Designing a nanobody against a bacterial four helix bundle protein

The target is a four helix bundle protein from bacteria, possibly one domain of a larger chain. The site centres on a short loop and the helices on either side, where aromatic side chains and exposed backbone lie among charged residues.

Target sequence: MKEEGKKYENDLEKRTFRFSVDVIKFLKTIKYSKENDVLKYQLAKAATSIGANYEEAQGAFSKEDFKYKISICFREAKEANYWLRILKEVGISNNETLYDLIQESSELKNIFGSIMKKIHFRKDV

Starting nanobody sequence: QLQLVESGGGLVQAGGSMRLSCAASRNVRFLWMGWHRQAPGKQRELVAKINKYGELYADSVKGRFTISRDNTKNTVYLQMNSLKVEDTAVYYCAAFSLSTWRDYWGQGTQVTVSS

Here is the predicted structure of the unmutated complex.
Amino acid sequence: MKEEGKKYENDLEKRTFRFSVDVIKFLKTIKYSKENDVLKYQLAKAATSIGANYEEAQGAFSKEDFKYKISICFREAKEANYWLRILKEVGISNNETLYDLIQESSELKNIFGSIMKKIHFRKDV
Amino acid sequence: QLQLVESGGGLVQAGGSMRLSCAASRNVRFLWMGWHRQAPGKQRELVAKINKYGELYADSVKGRFTISRDNTKNTVYLQMNSLKVEDTAVYYCAAFSLSTWRDYWGQGTQVTVSS
Repeated sequence: MKEEGKKYENDLEKRTFRFSVDVIKFLKTIKYSKENDVLKYQLAKAATSIGANYEEAQGAFSKEDFKYKISICFREAKEANYWLRILKEVGISNNETLYDLIQESSELKNIFGSIMKKIHFRKDV
Repeated sequence: QLQLVESGGGLVQAGGSMRLSCAASRNVRFLWMGWHRQAPGKQRELVAKINKYGELYADSVKGRFTISRDNTKNTVYLQMNSLKVEDTAVYYCAAFSLSTWRDYWGQGTQVTVSS
């Protein structure tokens, strides 16, 4: 896990960026309607906030600021996963891309949850 | 064992310049690296920090000191210009690793500015 932990940190900046882009591209494929517009907005906001806050975390000068930004990433990943699961259940889009995004948002949720757990467990020096 | 190794300190006349260097003994990514200093009888104070996107300076050194970083070698530099006698202190390299969630400190290098 030590080697993979460093790998995850390097990959995570690119991974959250890619997720944001993939969600936006996916949303462009959903047919416009007033009901879909609300779901599209909520998902787009949550999904892009993951990467934006992770990017800001890279510019932190304190442990507290870094922890705070990571906690936002975790919360937004959970929310993005929720909206993607709603899209699946209502049948708005039911293809391989949606299933891949649901899986990826769940993985991002677990990654940020694990980071939060490690930060909380480790003593500050 | 990870160590930060400072170099470049010494004696310099007021108005002069000096460059400090600090290198990590292993290739570990730090969220930030920087410099603190401690003058005799005073508390250790931040001089400058650098991360991926920016720098932070103490007010007392703004415009005179410049921090820079070579991310490929985990090396941080402090260019000190227009030195004043009150800049005399032991300068400590510091860095924070996300992998270990620890602050790392060098052993310090003496900078003495003579009038």

Every structure and effect described here is a prediction, and none comes from measurement. Residues are numbered sequentially along each chain rather than by an antibody scheme. Each variant is compared with the reference, the best design so far, which is initially the starting nanobody. Its binding loops are called CDR1, CDR2 and CDR3.

What happens when L31Y and W32Y in CDR1 are combined with N51L in CDR2? Together they are predicted to weaken binding greatly. In the reference, Leu31 rests on the target's Gln58 and Phe66, Trp32 covers target residues Ala60 to Lys63, and Asn51 hydrogen bonds to the target backbone at Gly59 and Ala60. The variant cannot be placed reliably, and no single substitution can be blamed.

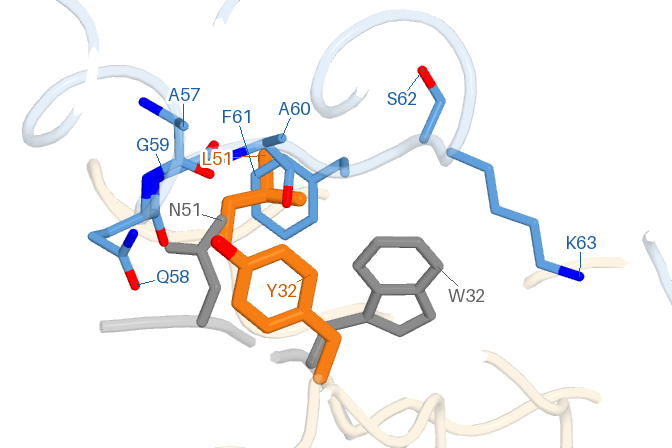
W32Y and N51L are overlaid on the reference pose near target residues Ala57 to Lys63, with old side chains gray, new ones orange and the target's blue. Each close-up shows one of several predicted models, with close polar atoms joined by dashes; a bond that most other predictions lack is treated as absent in the text.

What about Y53A alone, in CDR2? It is predicted to weaken binding. Tyrosine hydrogen bonds to the target's Glu13 and Glu55 and lies against Glu55 and Gln58, whereas alanine reaches only the target's Gly59. New contacts elsewhere apparently do not make up for the missing ring and hydroxyl.

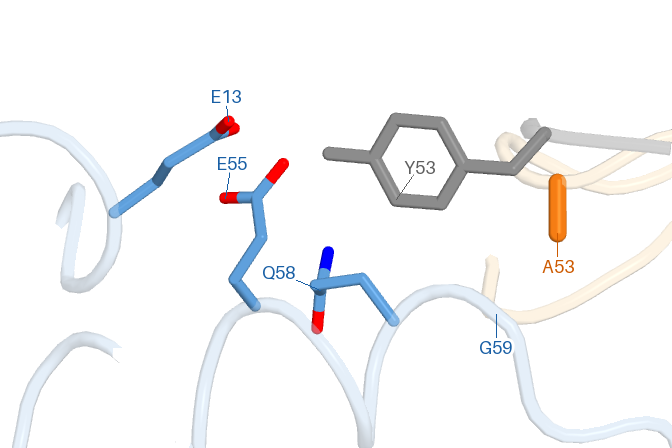
Y53A is shown with target Glu13, Glu55, Gln58 and Gly59.

How does L31V fare in CDR1? Binding is predicted to strengthen, and this variant becomes the reference. Valine keeps contact with target Phe66 but leaves target Gln58, which the binder's Lys52 now touches. Binder Phe96 also reaches Phe66, while binder Trp101 trades the target's Lys63 and Arg122 for Ile115. The shorter side chain may let its neighbours settle more favorably.

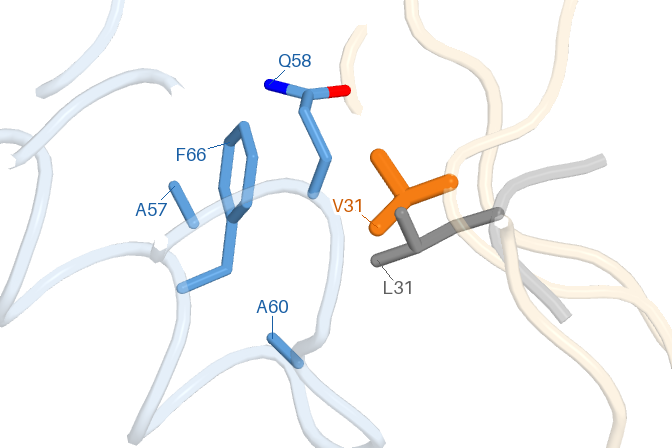
L31V is shown with target Ala57, Gln58, Ala60 and Phe66.

What does N51D do in CDR2? It is predicted to weaken binding sharply, and no dependable pose emerges. Asparagine's amide can donate hydrogen bonds to the target backbone at Gly59 and Ala60. Aspartate is similar in shape but normally cannot donate, and its negative charge probably sits poorly beside backbone carbonyls.

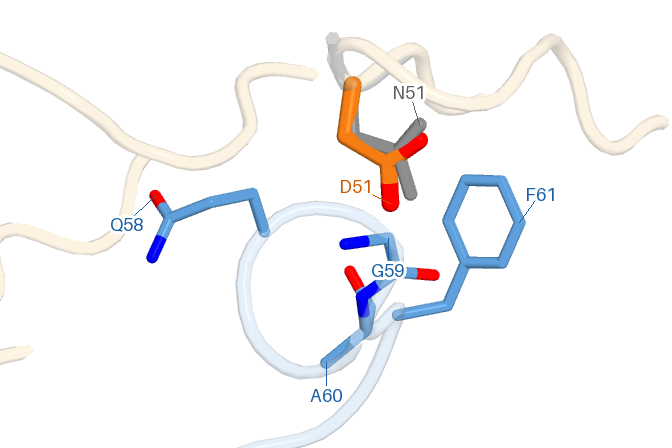
N51D is overlaid on the reference pose near target Gln58 to Phe61.

And R29N, in CDR1? The prediction is a large weakening of binding. Arginine's salt bridge to target Glu13 disappears, and the shorter, neutral asparagine only grazes the target's Glu9 and Asn10. CDR3 also loses packing against target Ile115 and Lys118. Length and positive charge both plausibly matter at this acidic patch.

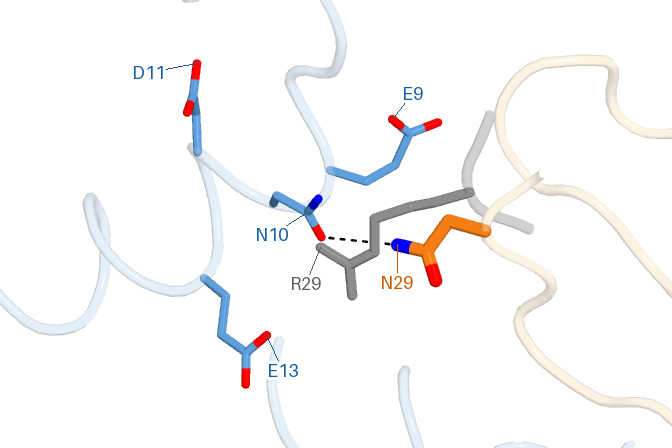
R29N is shown with target Glu9, Asn10, Asp11 and Glu13.

What follows from Y53L? This substitution is predicted to weaken binding greatly. Leucine touches the target's Gln58 and Gly59 but cannot make tyrosine's hydrogen bond to target Glu55. The nanobody shifts, and losses include the contact between its Phe96 and target Phe66. Alanine also lacks that hydrogen bond yet costs less in the earlier background, so leucine's branched shape may add to the penalty.

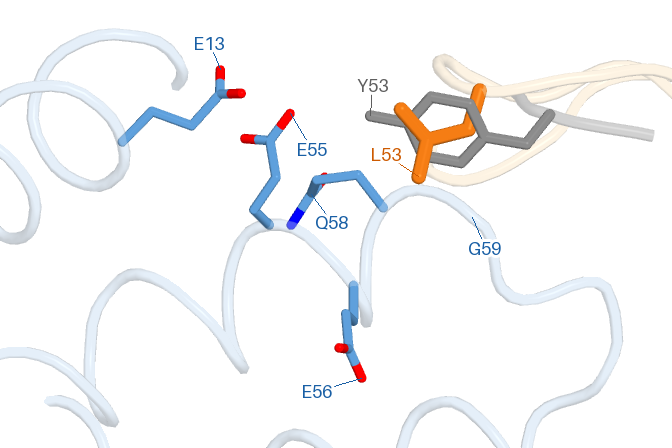
Y53L is shown with target Glu13, Glu55, Glu56, Gln58 and Gly59.

What if Y53N and L56F in CDR2 come with L98I in CDR3? Binding is predicted to weaken severely. In the reference, these positions meet the target at Glu55 and Gln58, at Phe61, and at Phe66, respectively. Several parts of the interface change at once, and without a trustworthy pose their effects cannot be separated.

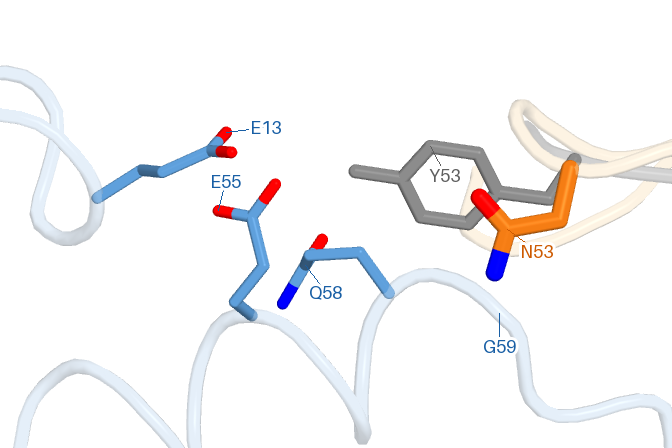
Y53N is shown with target Glu13, Glu55, Gln58 and Gly59.

How do the consecutive CDR2 substitutions I50D, K52Y and Y53K fare? They are predicted to weaken binding greatly, leaving the nanobody's placement uncertain. Lys52 had formed a salt bridge with target Glu13, and Tyr53 a hydrogen bond with target Glu55. Ile50 hardly reaches target Phe61, so a charge there might instead disturb the binder's own loop. Any of these changes could contribute.

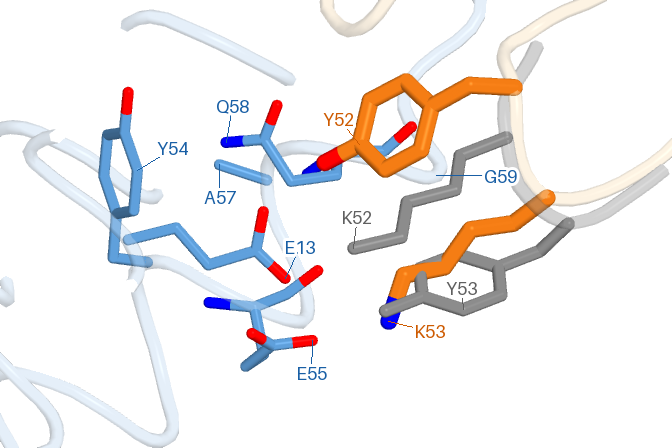
K52Y and Y53K are overlaid on the reference pose near target Glu13, Tyr54, Glu55 and Gln58.

What is the effect of V28E in CDR1? It is predicted to strengthen binding, and it joins L31V in the reference. Neither valine nor glutamate makes a lasting contact with the target, so the contacts do not explain the gain.

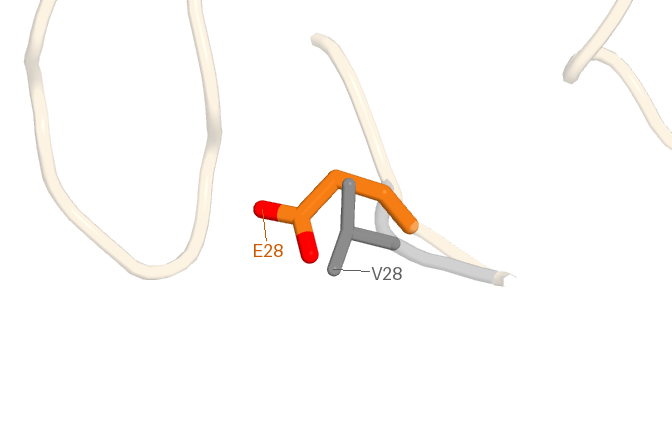
V28E is shown with no target residue close enough to draw.

What about E28S at the same position? Predicted binding stays about level, and the reference keeps Glu28. Serine likewise has no stable partner on the target. Its similar showing suggests that negative charge is not essential here, and that polarity may be enough.

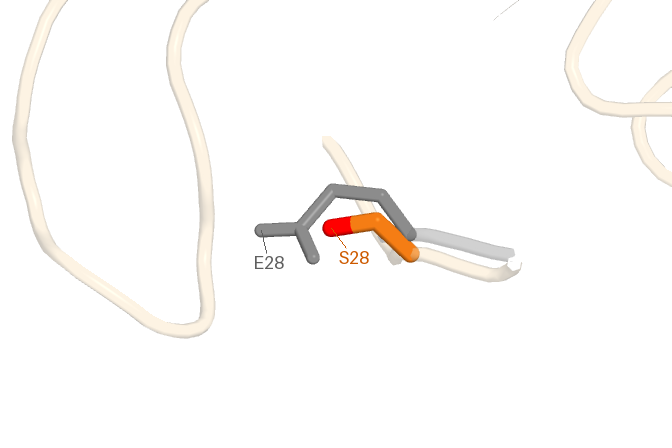
E28S is shown with no target residue close enough to draw.

What happens with I50Q, N51D and Y53W together in CDR2? The combination is predicted to weaken binding substantially, and the nanobody adopts a different pose. Position 51 exchanges its hydrogen bonds to the target backbone for a salt bridge with target Lys63. Trp53 lies on the target's Ser62, Lys63 and Phe66, away from tyrosine's place by Glu55, and Gln50 finds no steady partner. Attractive new contacts need not compensate for losing the original arrangement.

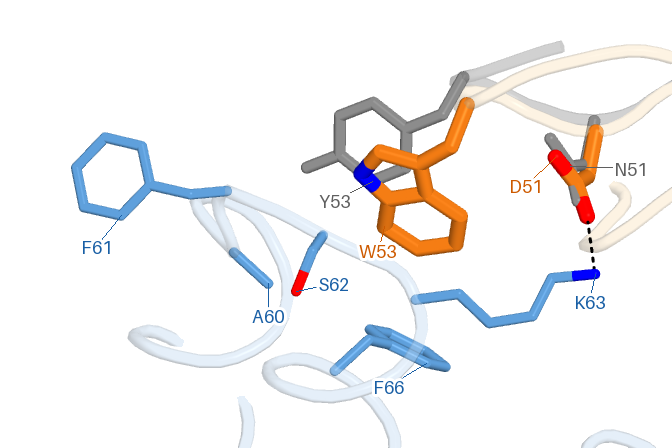
Y53W and N51D are shown near target Ala60 to Lys63 and Phe66, with the old binder overlaid on the variant's pose.

How does Y53R compare? It is predicted to weaken binding. Arginine forms a salt bridge with target Glu55, hydrogen bonds to that residue's backbone and still touches target Gly59. However, tyrosine's packing against target Glu55 and Gln58 is gone, which suggests that a flat ring with a polar tip suits this surface better than a complementary charge.

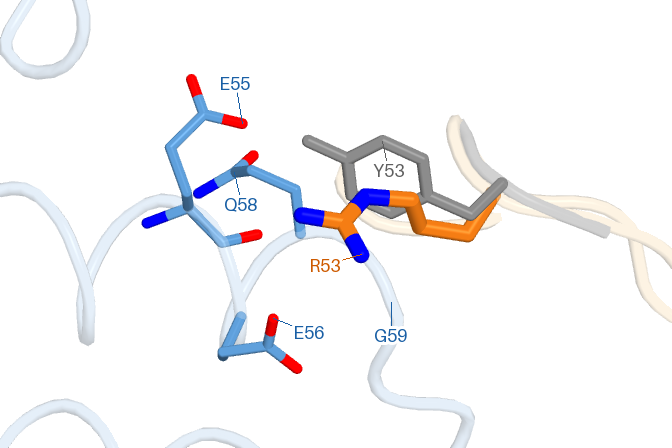
Y53R is shown with target Glu55, Glu56, Gln58 and Gly59.

And K52R, next door? Binding is predicted to be essentially unchanged, so Lys52 stays. Arginine preserves the salt bridge to target Glu13 and the packing against target Gln58, and adds a bridge to target Glu55. The extra pairing may bring little because charged groups must shed water to meet.

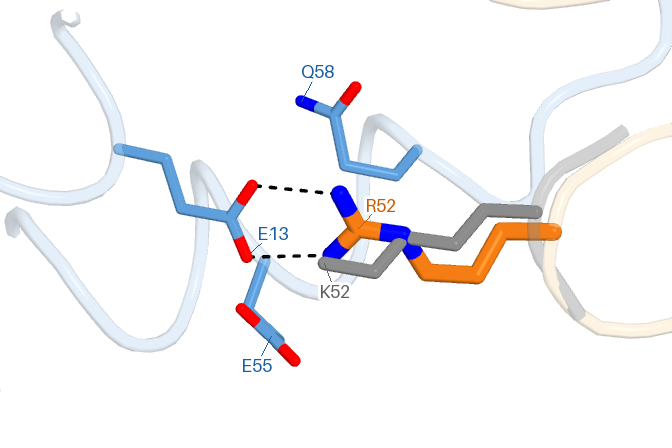
K52R is shown with target Glu13, Glu55 and Gln58.

What comes of W32F, N51S and W101Y, one in each CDR? The set is predicted to strengthen binding and is carried into the reference. Phe32 retains contact with target Phe61 and adds Ser62. Ser51 keeps the hydrogen bond to the target backbone at Gly59, though not Ala60. Tyr101 lies on target Phe66, Ile115 and Lys118, as tryptophan did. Nearby, binder Tyr53 moves its hydrogen bond to the backbone of target Glu55, and binder Lys52 loses its bridge to target Glu13. Smaller side chains of similar chemistry may fit more closely, but none can be credited individually.

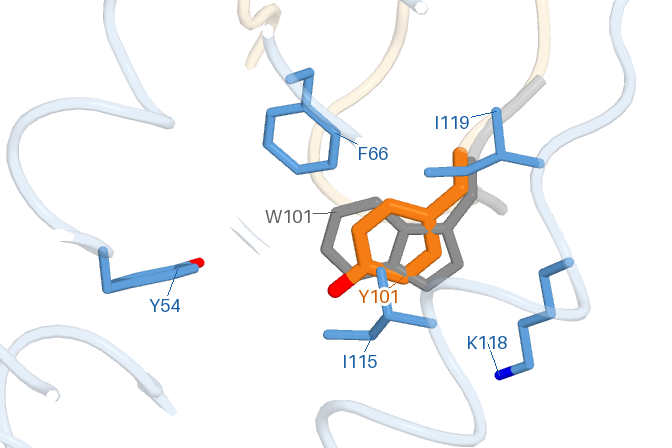
W101Y is shown with target Tyr54, Phe66, Ile115, Lys118 and Ile119.

What does E55T do to the binder's own Glu55, in CDR2? It makes little difference to predicted binding and is not kept. Both side chains merely brush target Phe61. The binder's Asp103 and Trp105 lose their contacts with target Val125, apparently at little cost.

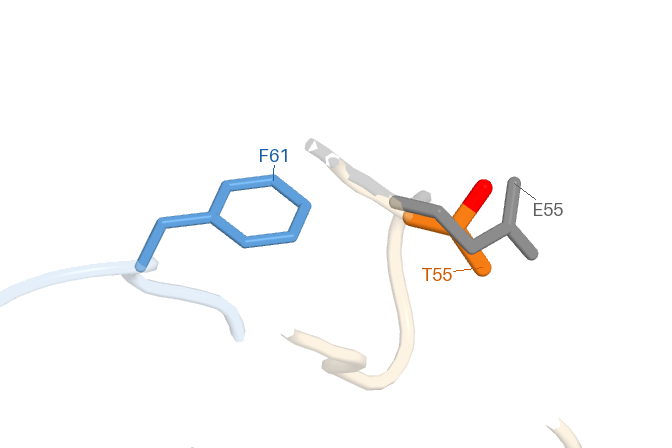
The binder substitution E55T is shown with target Phe61.

How does S51T fare in CDR2? Predicted binding is about the same, and Ser51 remains. Threonine also hydrogen bonds to the backbone of target Gly59 and rests against Gly59 and Phe61. The shared hydroxyl seems to do the work, with room for an extra methyl group.

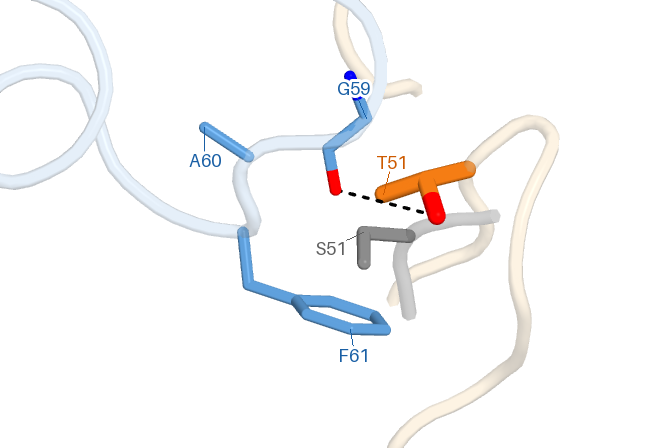
S51T is shown with target Gly59, Ala60 and Phe61.

The best design overall carries V28E, L31V, W32F, N51S and W101Y. It is predicted to bind much more strongly than the starting nanobody, with a confidently modelled interface.

Final sequence: QLQLVESGGGLVQAGGSMRLSCAASRNERFVFMGWHRQAPGKQRELVAKISKYGELYADSVKGRFTISRDNTKNTVYLQMNSLKVEDTAVYYCAAFSLSTYRDYWGQGTQVTVSS

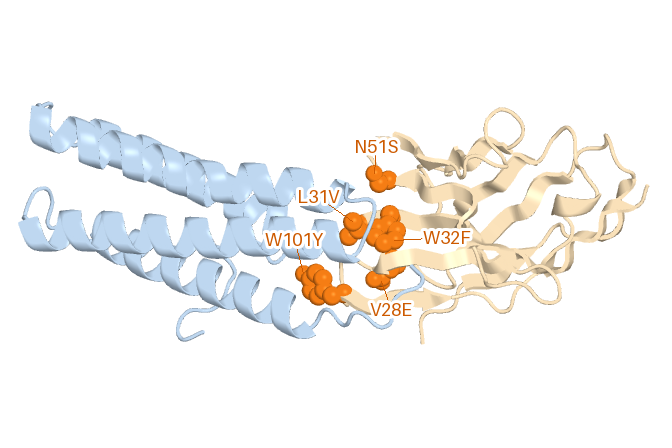
The final complex is shown with the target pale blue, the binder pale orange and the side chains that differ from the start as orange spheres.

The predictions favor a binder that surrounds the target's exposed phenylalanines with hydrophobic and aromatic side chains. Binder Phe32 and Leu56 meet target Phe61, whose backbone bonds to binder Lys49, while binder Val31, Phe96, Leu98 and Tyr101 gather around target Phe66. Position 51 does best with a small, neutral hydrogen bond donor for the target's Gly59 backbone, and tyrosine leads the residues tried at 53. Complementary charges border this core, with binder Arg29, Lys52 and Asp103 pairing with target Asp11, Glu55 and Lys63, respectively. A polar residue is preferred at 28, despite making no steady contact. The predictions argue against aspartate at 51, trading Arg29 for a short neutral residue, and replacing Tyr53, even with a side chain that offers a salt bridge.